# A minibinder on the strand and helices of an NTF2-like protein

The surface covered by this binder had two adjoining parts: a β-strand offering backbone hydrogen bonds, and a group of helices bearing aromatic and small side chains. It belonged to a nuclear transport factor 2 family protein from Pseudomonadota. All structures and changes in binding described here came from computation, not experiment.

Target sequence: METEVRRSVQGQSWTDAFTKNAAAAFEAALAPDVRFIASALVRPIVGRDLVKAVMAGASAGYEHLVFTDQAKTDGRAWLEWEARTYSGLELSGVTVLTMNEKGEIAELSIHHRPLPMLLKFSAELGDRLIGKVDRSYFYQPNDSAPVATDARKGA

Starting binder, 78 residues: SSKSIEFRITDPDGRKLKVRMYRKDGKLKVTFSTPNEFSEKVEKIFDSGKEPSEEEKKVLDEFMELIKVYLAAPGGFY

Structure prediction before any mutation:
């Protein structure tokens, strides 16, 4: 670690370290077998690496993110938020964190609205994560669209 | 490109503060809704553009404990 935070005296390097510490703290707080359930995901994902990848992909899409309210009980937290993406989507959601007996995040869930924005967000996220996360975890815009039959006729 | 996150914390003196973090010209900036002793220390550190002193690092550690859940949710905000 000395070689990365070494003799850097540039202001950019310390703020990069500050944000890297936050990302590292989040990753360390995840249980090794954390489950991630989201309205943007077709099915759950399991494991720190996949959760980290999906969350980083989502973060890359958000231009503005505002946490508007929260609630906590023993072992669970609800974080309400609103966001705008660089692509111009406006959506809101709730993130729920559920802790195990060790205090690690054992389950992470994210519930988005409204439906049209959620579908676009999921599709954009899936496209962004090609090569990192199987595309089939995300909404595919043509899955329920029989009116796209003209492509089948060799149009 | 612009990027921002906004959330509320309770500072060490029990005051509710709205925090906004954003990047401007590649630098991370932090602003607070209402100045107080804690928030002014934090803003000064980020506005200076200089490496924080050991004393200032203690302030940043305290700030990190208050905000890490929100930064972690975006997955490594800049």
């Amino acid at each position: 670690m000395e070689t990365e935070v070494r003799r850097s005296v540039q202001g950019q390097s310390w703020t990069d370290a500050f944000t890297k510490n936050a990302a590292a703290a989040f990753e360390a707080a995840l249980a090794p077998d954390v489950r991630f359930i989201a309205s943007a995901l077709v099915r759950p994902i399991v494991g720190r690496d996949l959760v980290k990848a999906v969350m980083a992909g989502a973060s890359a899409g958000y231009e503005h993110l505002v946490f508007t309210d929260q609630a906590k009980t023993d072992g669970r937290a609800w974080l309400e938020w609103e966001a705008r993406t660089y692509s111009g989507l406006e959506l809101s959601g709730v993130t729920v964190l559920t802790m195990n007996e060790k205090g690690e995040i054992a389950e992470l869930s994210i519930h988005h609205r409204p439906l049209p924005m959620l579908l676009k967000f999921s599709a954009e996220l899936g496209d962004r994560l090609i090569g990192k996360v199987d595309r089939s975890y995300f909404y595919q815009p043509n899955d329920s669209a029989p009116v796209a039959t003209d492509a089948r006729k060799g149009a | 490109s612009s990027k921002s996150i906004e959330f509320r914390i309770t500072d060490p003196d029990g005051r509710k503060l709205k925090v906004r973090m954003y990047r401007k010209d590649g630098k991370l900036k932090v602003t607070f809704s209402t100045p107080n002793e804690f928030s002014e220390k934090v803003e000064k550190i980020f506005d200076s553009g200089k490496e924080p002193s050991e004393e200032e690092k203690k302030v940043l550690d305290e700030f990190m404990e208050l905000i890490k859940v929100y930064l972690a949710a975006p997955g490594g905000f800049y």

At the outset, the binder's first strand paired through S4 and E6 with the backbone of target E63, L65 and F67. Binder I45, F46 and L60 gathered around target W14, while the second helix ran past target F18, A22 and F26. Each step was compared with the parent, the best design up to that point.

## 1. M64→L + A72→V

These replacements in the second helix were predicted to be harmless, with no real gain. Leucine kept methionine's contacts with target F18 and A22, and valine touched target A23 as well as F26. Binder G75 also gained a backbone hydrogen bond to target S59. Both sites seemed to tolerate conservative hydrophobic changes, and the parent stayed.

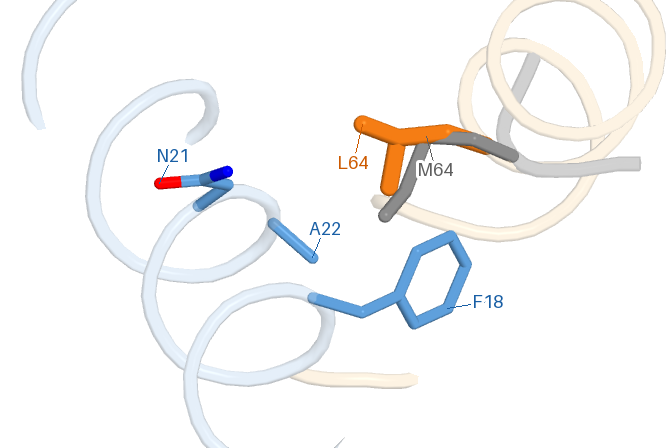
M64→L near target F18, N21 and A22, with the old side chain gray, the new one orange and target residues blue. Here and below, any dashes link polar atoms that lie close in one sampled model; some don't hold up in repeat predictions, and the text doesn't count them.

## 2. Y70→M

Methionine at this second-helix position was expected to hurt. Tyrosine had rested against target F67 and hydrogen-bonded to target Q70. Methionine kept F67 and reached target L79 but lost the bond, and binder L60 slipped off target F18. The site probably preferred a ring with a polar tip, so tyrosine remained.

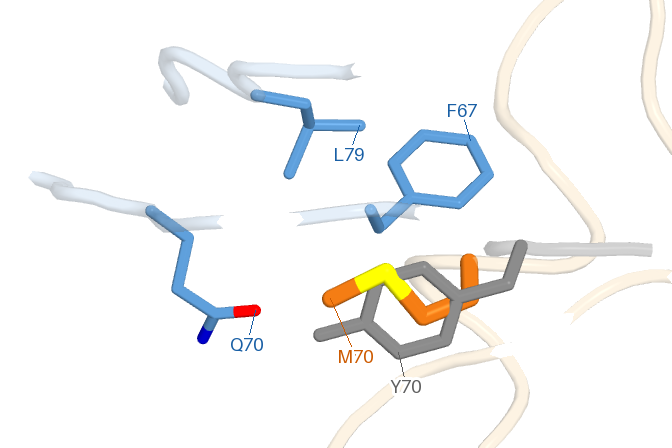
Y70→M with target F67, Q70 and L79.

## 3. Y78→F

Removing the hydroxyl from the binder's last residue was predicted to be helpful. Tyrosine had only grazed target T19, whereas phenylalanine settled against it. Binder L28 also reached T19, and binder F77 met target L65. A less polar ring may have let the tail lie closer to the target. This design became the parent.

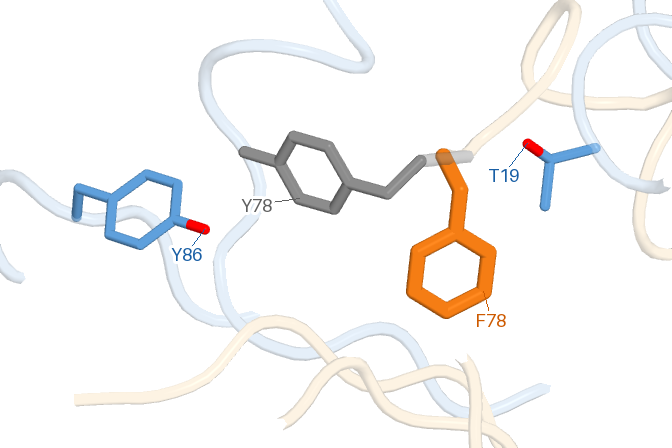
Y78→F with target T19 and Y86.

## 4. A72→I + P74→A

Together, these replacements at the end of the second helix were expected to help. Isoleucine extended alanine's contact with target F26 to A29. At 74, proline's contact with target L65 gave way to a backbone hydrogen bond to target S59.

Elsewhere, binder R8 bonded to the backbone of target T68, binder R23 bonded to target T19, and binder M21 met target F18. Binder L28, F46 and I67 lost their hold on target T19, T15 and F18, respectively. Fuller hydrophobic packing and a backbone freed from proline were both plausible causes, but neither was tested alone. Both replacements were carried forward.

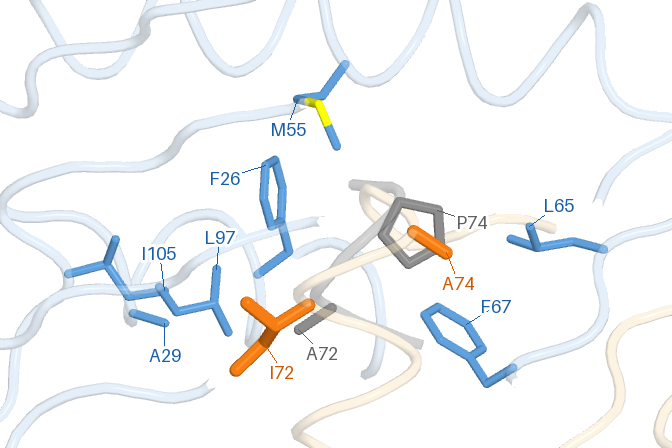
A72→I and P74→A among target F26, A29, M55, L65, F67, L97 and I105.

## 5. L60→I

Exchanging leucine for its isomer was predicted to make little difference. This second-helix residue had touched target W14, and as isoleucine it reached F18 too. Either aliphatic shape apparently suited the aromatic patch, and the parent kept leucine.

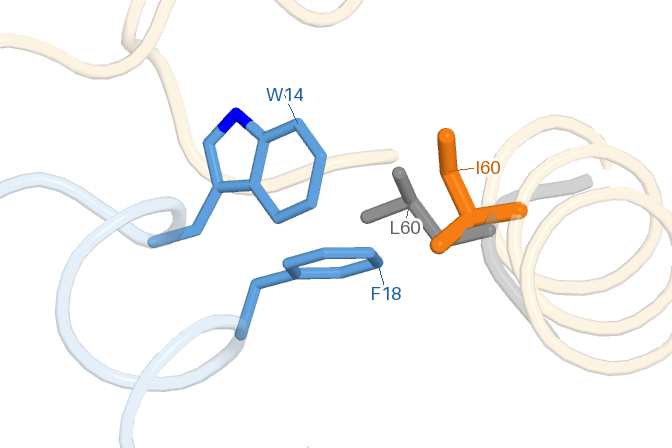
L60→I beside target W14 and F18.

## 6. R8→D

Reversing this charge on the first strand was expected to neither help nor hurt. Arginine's hydrogen bond to the backbone of target T68 disappeared, and aspartate merely brushed target Q70. The bond therefore looked dispensable, though aspartate offered no reason to change the parent.

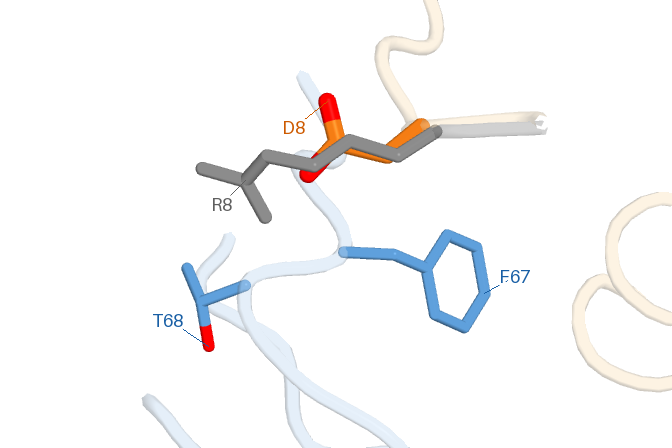
R8→D near target F67 and T68.

## 7. R23→L + Y70→L

This pair was predicted to be very harmful. On the second strand, leucine lost arginine's hydrogen bond to target T19 and found no lasting contact. At 70, leucine stayed against target F67 and L79 but could not bond to Q70. Binder M64 also left target A22. The loss of tyrosine echoed step 2, although the damage could not be divided between the replacements. Neither was kept.

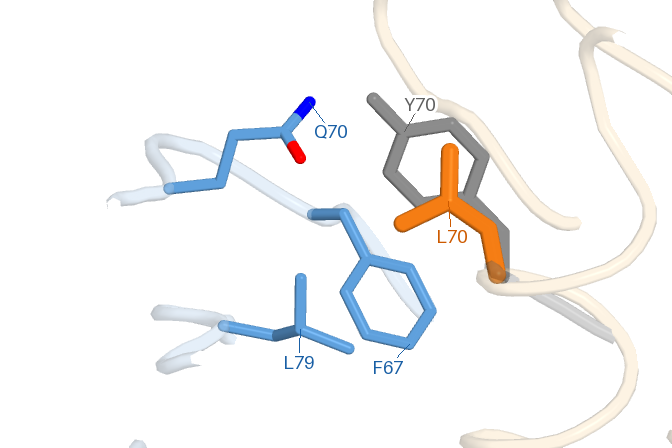
Y70→L with target F67, Q70 and L79.

## 8. E6→R + M21→D

These two strand replacements were expected to hurt badly, and both were dropped. Arginine at 6 preserved the backbone pairing with target L65 and F67 and the contact with V66. Aspartate at 21 gave up methionine's contact with target F18. The hydrogen bonds from binder R8 and R23 vanished too, while binder A73 gained target T95. A carboxylate beside an aromatic patch seemed the likelier culprit, but the charge reversal at 6 could not be excluded.

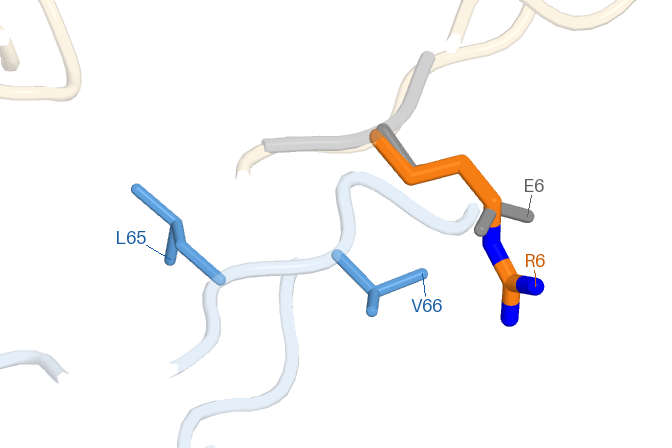
E6→R alongside target L65 and V66.

## 9. G26→Y + L28→Y

Two added tyrosines were predicted to leave binding much the same. Loop residue 26, previously without a stable contact, made a backbone hydrogen bond to target T15. On the third strand, Y28 kept leucine's contact with target F18, added T15 and hydrogen-bonded to T19. Meanwhile binder R23 lost T19 and binder M64 lost target A22. Gains and losses may have cancelled, and the parent stood.

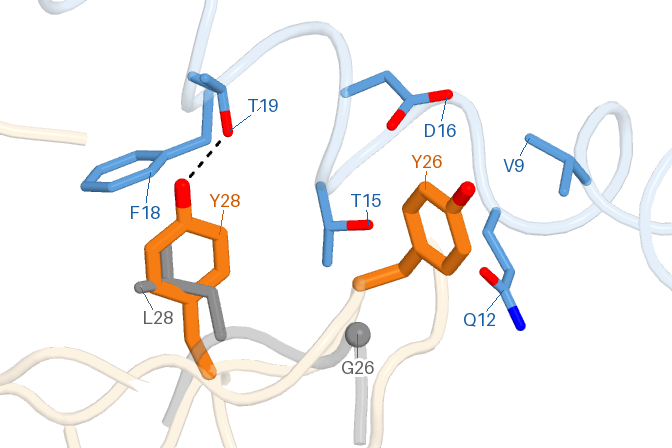
G26→Y and L28→Y near target V9, Q12, T15, D16, F18 and T19.

## 10. I67→S + A74→G

Shrinking these second-helix residues was predicted to be harmless. Isoleucine had only skimmed target F18, and serine made no persistent contact. Glycine retained the backbone bond to target S59, suggesting that alanine's methyl group mattered little. Binder R8 and R23 lost their hydrogen bonds and binder V69 left target L79, without evident cost. The parent was unchanged.

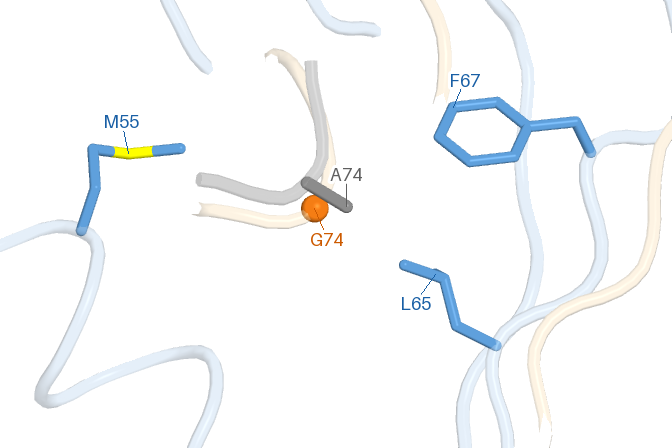
A74→G with target M55, L65 and F67.

## 11. K3→Y

Tyrosine near the start of the first strand was expected to hurt. Lysine had hydrogen-bonded to the backbone of target S59 and Y62, whereas tyrosine leaned on target E63. Binder F77 also lost its backbone bond to S59 and its contact with target L65. A flexible amine was probably better suited to the carbonyls where the target's helix turned into a loop. Lysine stayed.

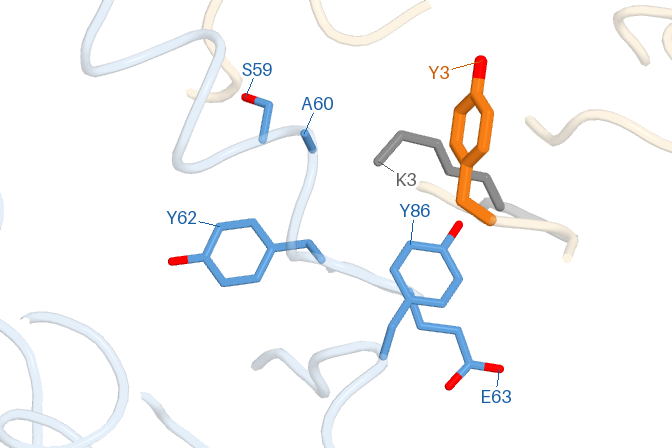
K3→Y near target S59, A60, Y62, E63 and Y86.

## 12. G76→L

A leucine in the binder's tail was predicted to be neutral. Glycine had hardly reached target F26, while leucine covered A22, A23 and F26. Binder A73 and A74 also picked up target T95 and F67, respectively. The contacts did not explain the lack of benefit, and leucine was not adopted.

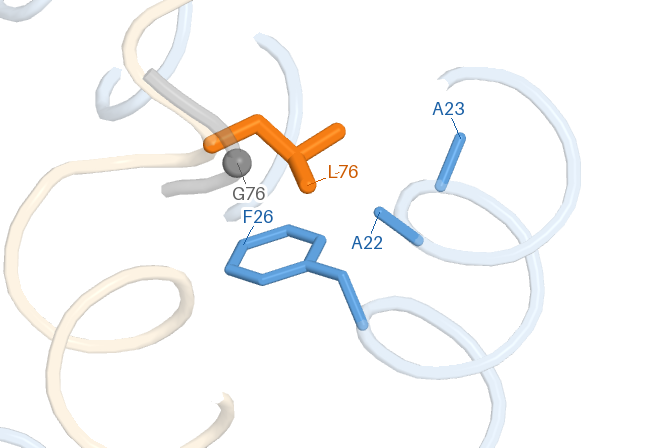
G76→L with target A22, A23 and F26.

## 13. I72→M

Little change was expected from methionine at this second-helix site. It kept target F26 and traded A29 for A25 and I105, while binder A73 gained target T95. The hydrophobic surface appeared to accept more than one shape, and the parent retained isoleucine.

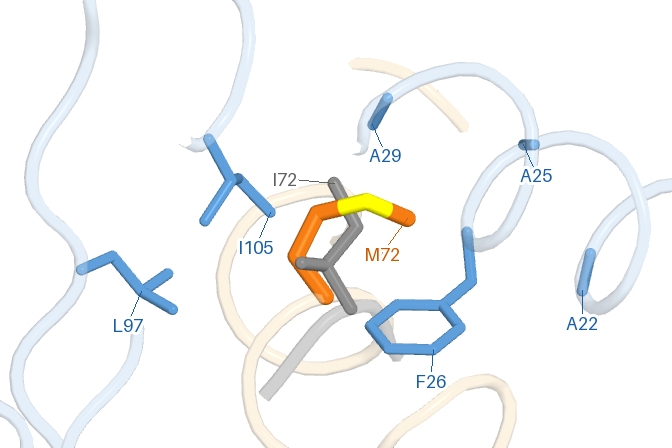
I72→M among target A22, A25, F26, A29, L97 and I105.

## 14. R23→Y + G75→A

The prediction for this pair was essentially no change. Tyrosine replaced arginine's hydrogen bond to target T19 with a glancing contact. In the tail, alanine rested on target F26 and M55, which glycine had scarcely touched, and binder F78 regained T19. The added packing may have offset the lost bond, or both may have mattered little. Neither replacement was taken up.

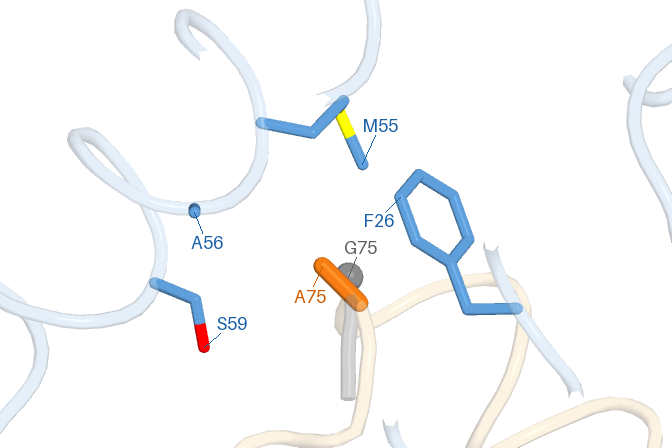
G75→A near target F26, M55, A56 and S59.

## 15. A73→M

Enlarging this second-helix residue was predicted to be harmful. Alanine had sat against target F67. Methionine added target W81 and T95 and a backbone bond to S59, and binder K3, F46 and M64 made new contacts. However, binder M21, I72 and F77 lost target F18, A29 and L65, respectively. The longer side chain may have pushed the binder out of its earlier fit, so alanine remained.

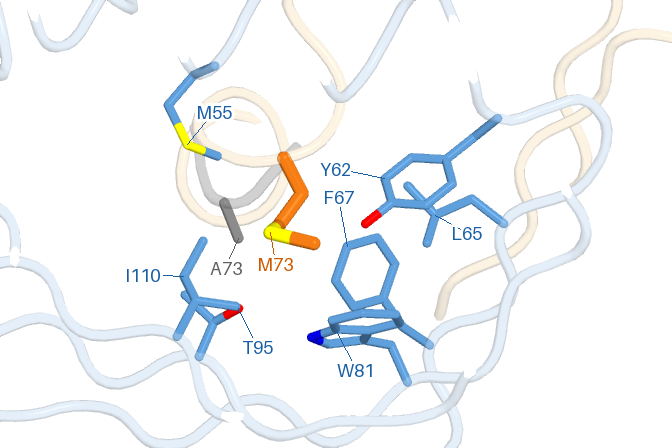
A73→M among target M55, Y62, L65, F67, W81, T95 and I110.

## 16. R23→E

Glutamate on the second strand was expected to be harmless. The hydrogen bond to target T19 disappeared with nothing in its place, and binder S2 lost its backbone bond to target Y86. The parent stayed. Arginine evidently contributed little, which pointed toward Y70→L as the main problem in step 7, although leucine at 23 was never tested alone.

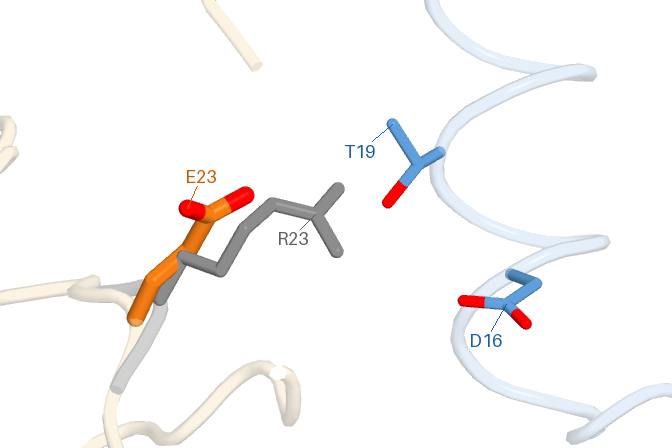
R23→E near target D16 and T19.

## The final design and the target's preferences

The best design came from step 4 and carried A72→I + P74→A + Y78→F. It was predicted to bind better than the starting design, with a confidently modelled interface.

Final binder: SSKSIEFRITDPDGRKLKVRMYRKDGKLKVTFSTPNEFSEKVEKIFDSGKEPSEEEKKVLDEFMELIKVYLIAAGGFF

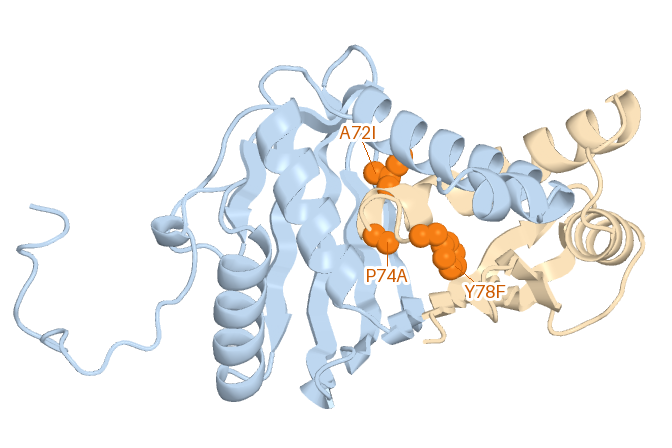
The final complex, with the target pale blue, the binder pale orange and side chains differing from the start as orange spheres.

The predictions favored a binder that paired its first strand with target E63, L65 and F67 and covered W14, F18 and F26 with hydrophobic side chains. On the binder, they favored lysine at 3 for the backbone of target S59 and Y62, tyrosine at 70 for target F67 and Q70, and a small residue at 73. Isoleucine or methionine at 72, alanine or glycine at 74 and phenylalanine at 78 suited the far end of the interface. Positions 60 and 64 accepted similar aliphatic side chains, and the hydrogen bonds from R8 and R23 appeared optional.

The replacements to avoid were tyrosine at 3, aliphatic residues at 70, methionine at 73, and aspartate at 21 combined with arginine at 6. Extra contacts alone did not reliably improve predicted binding.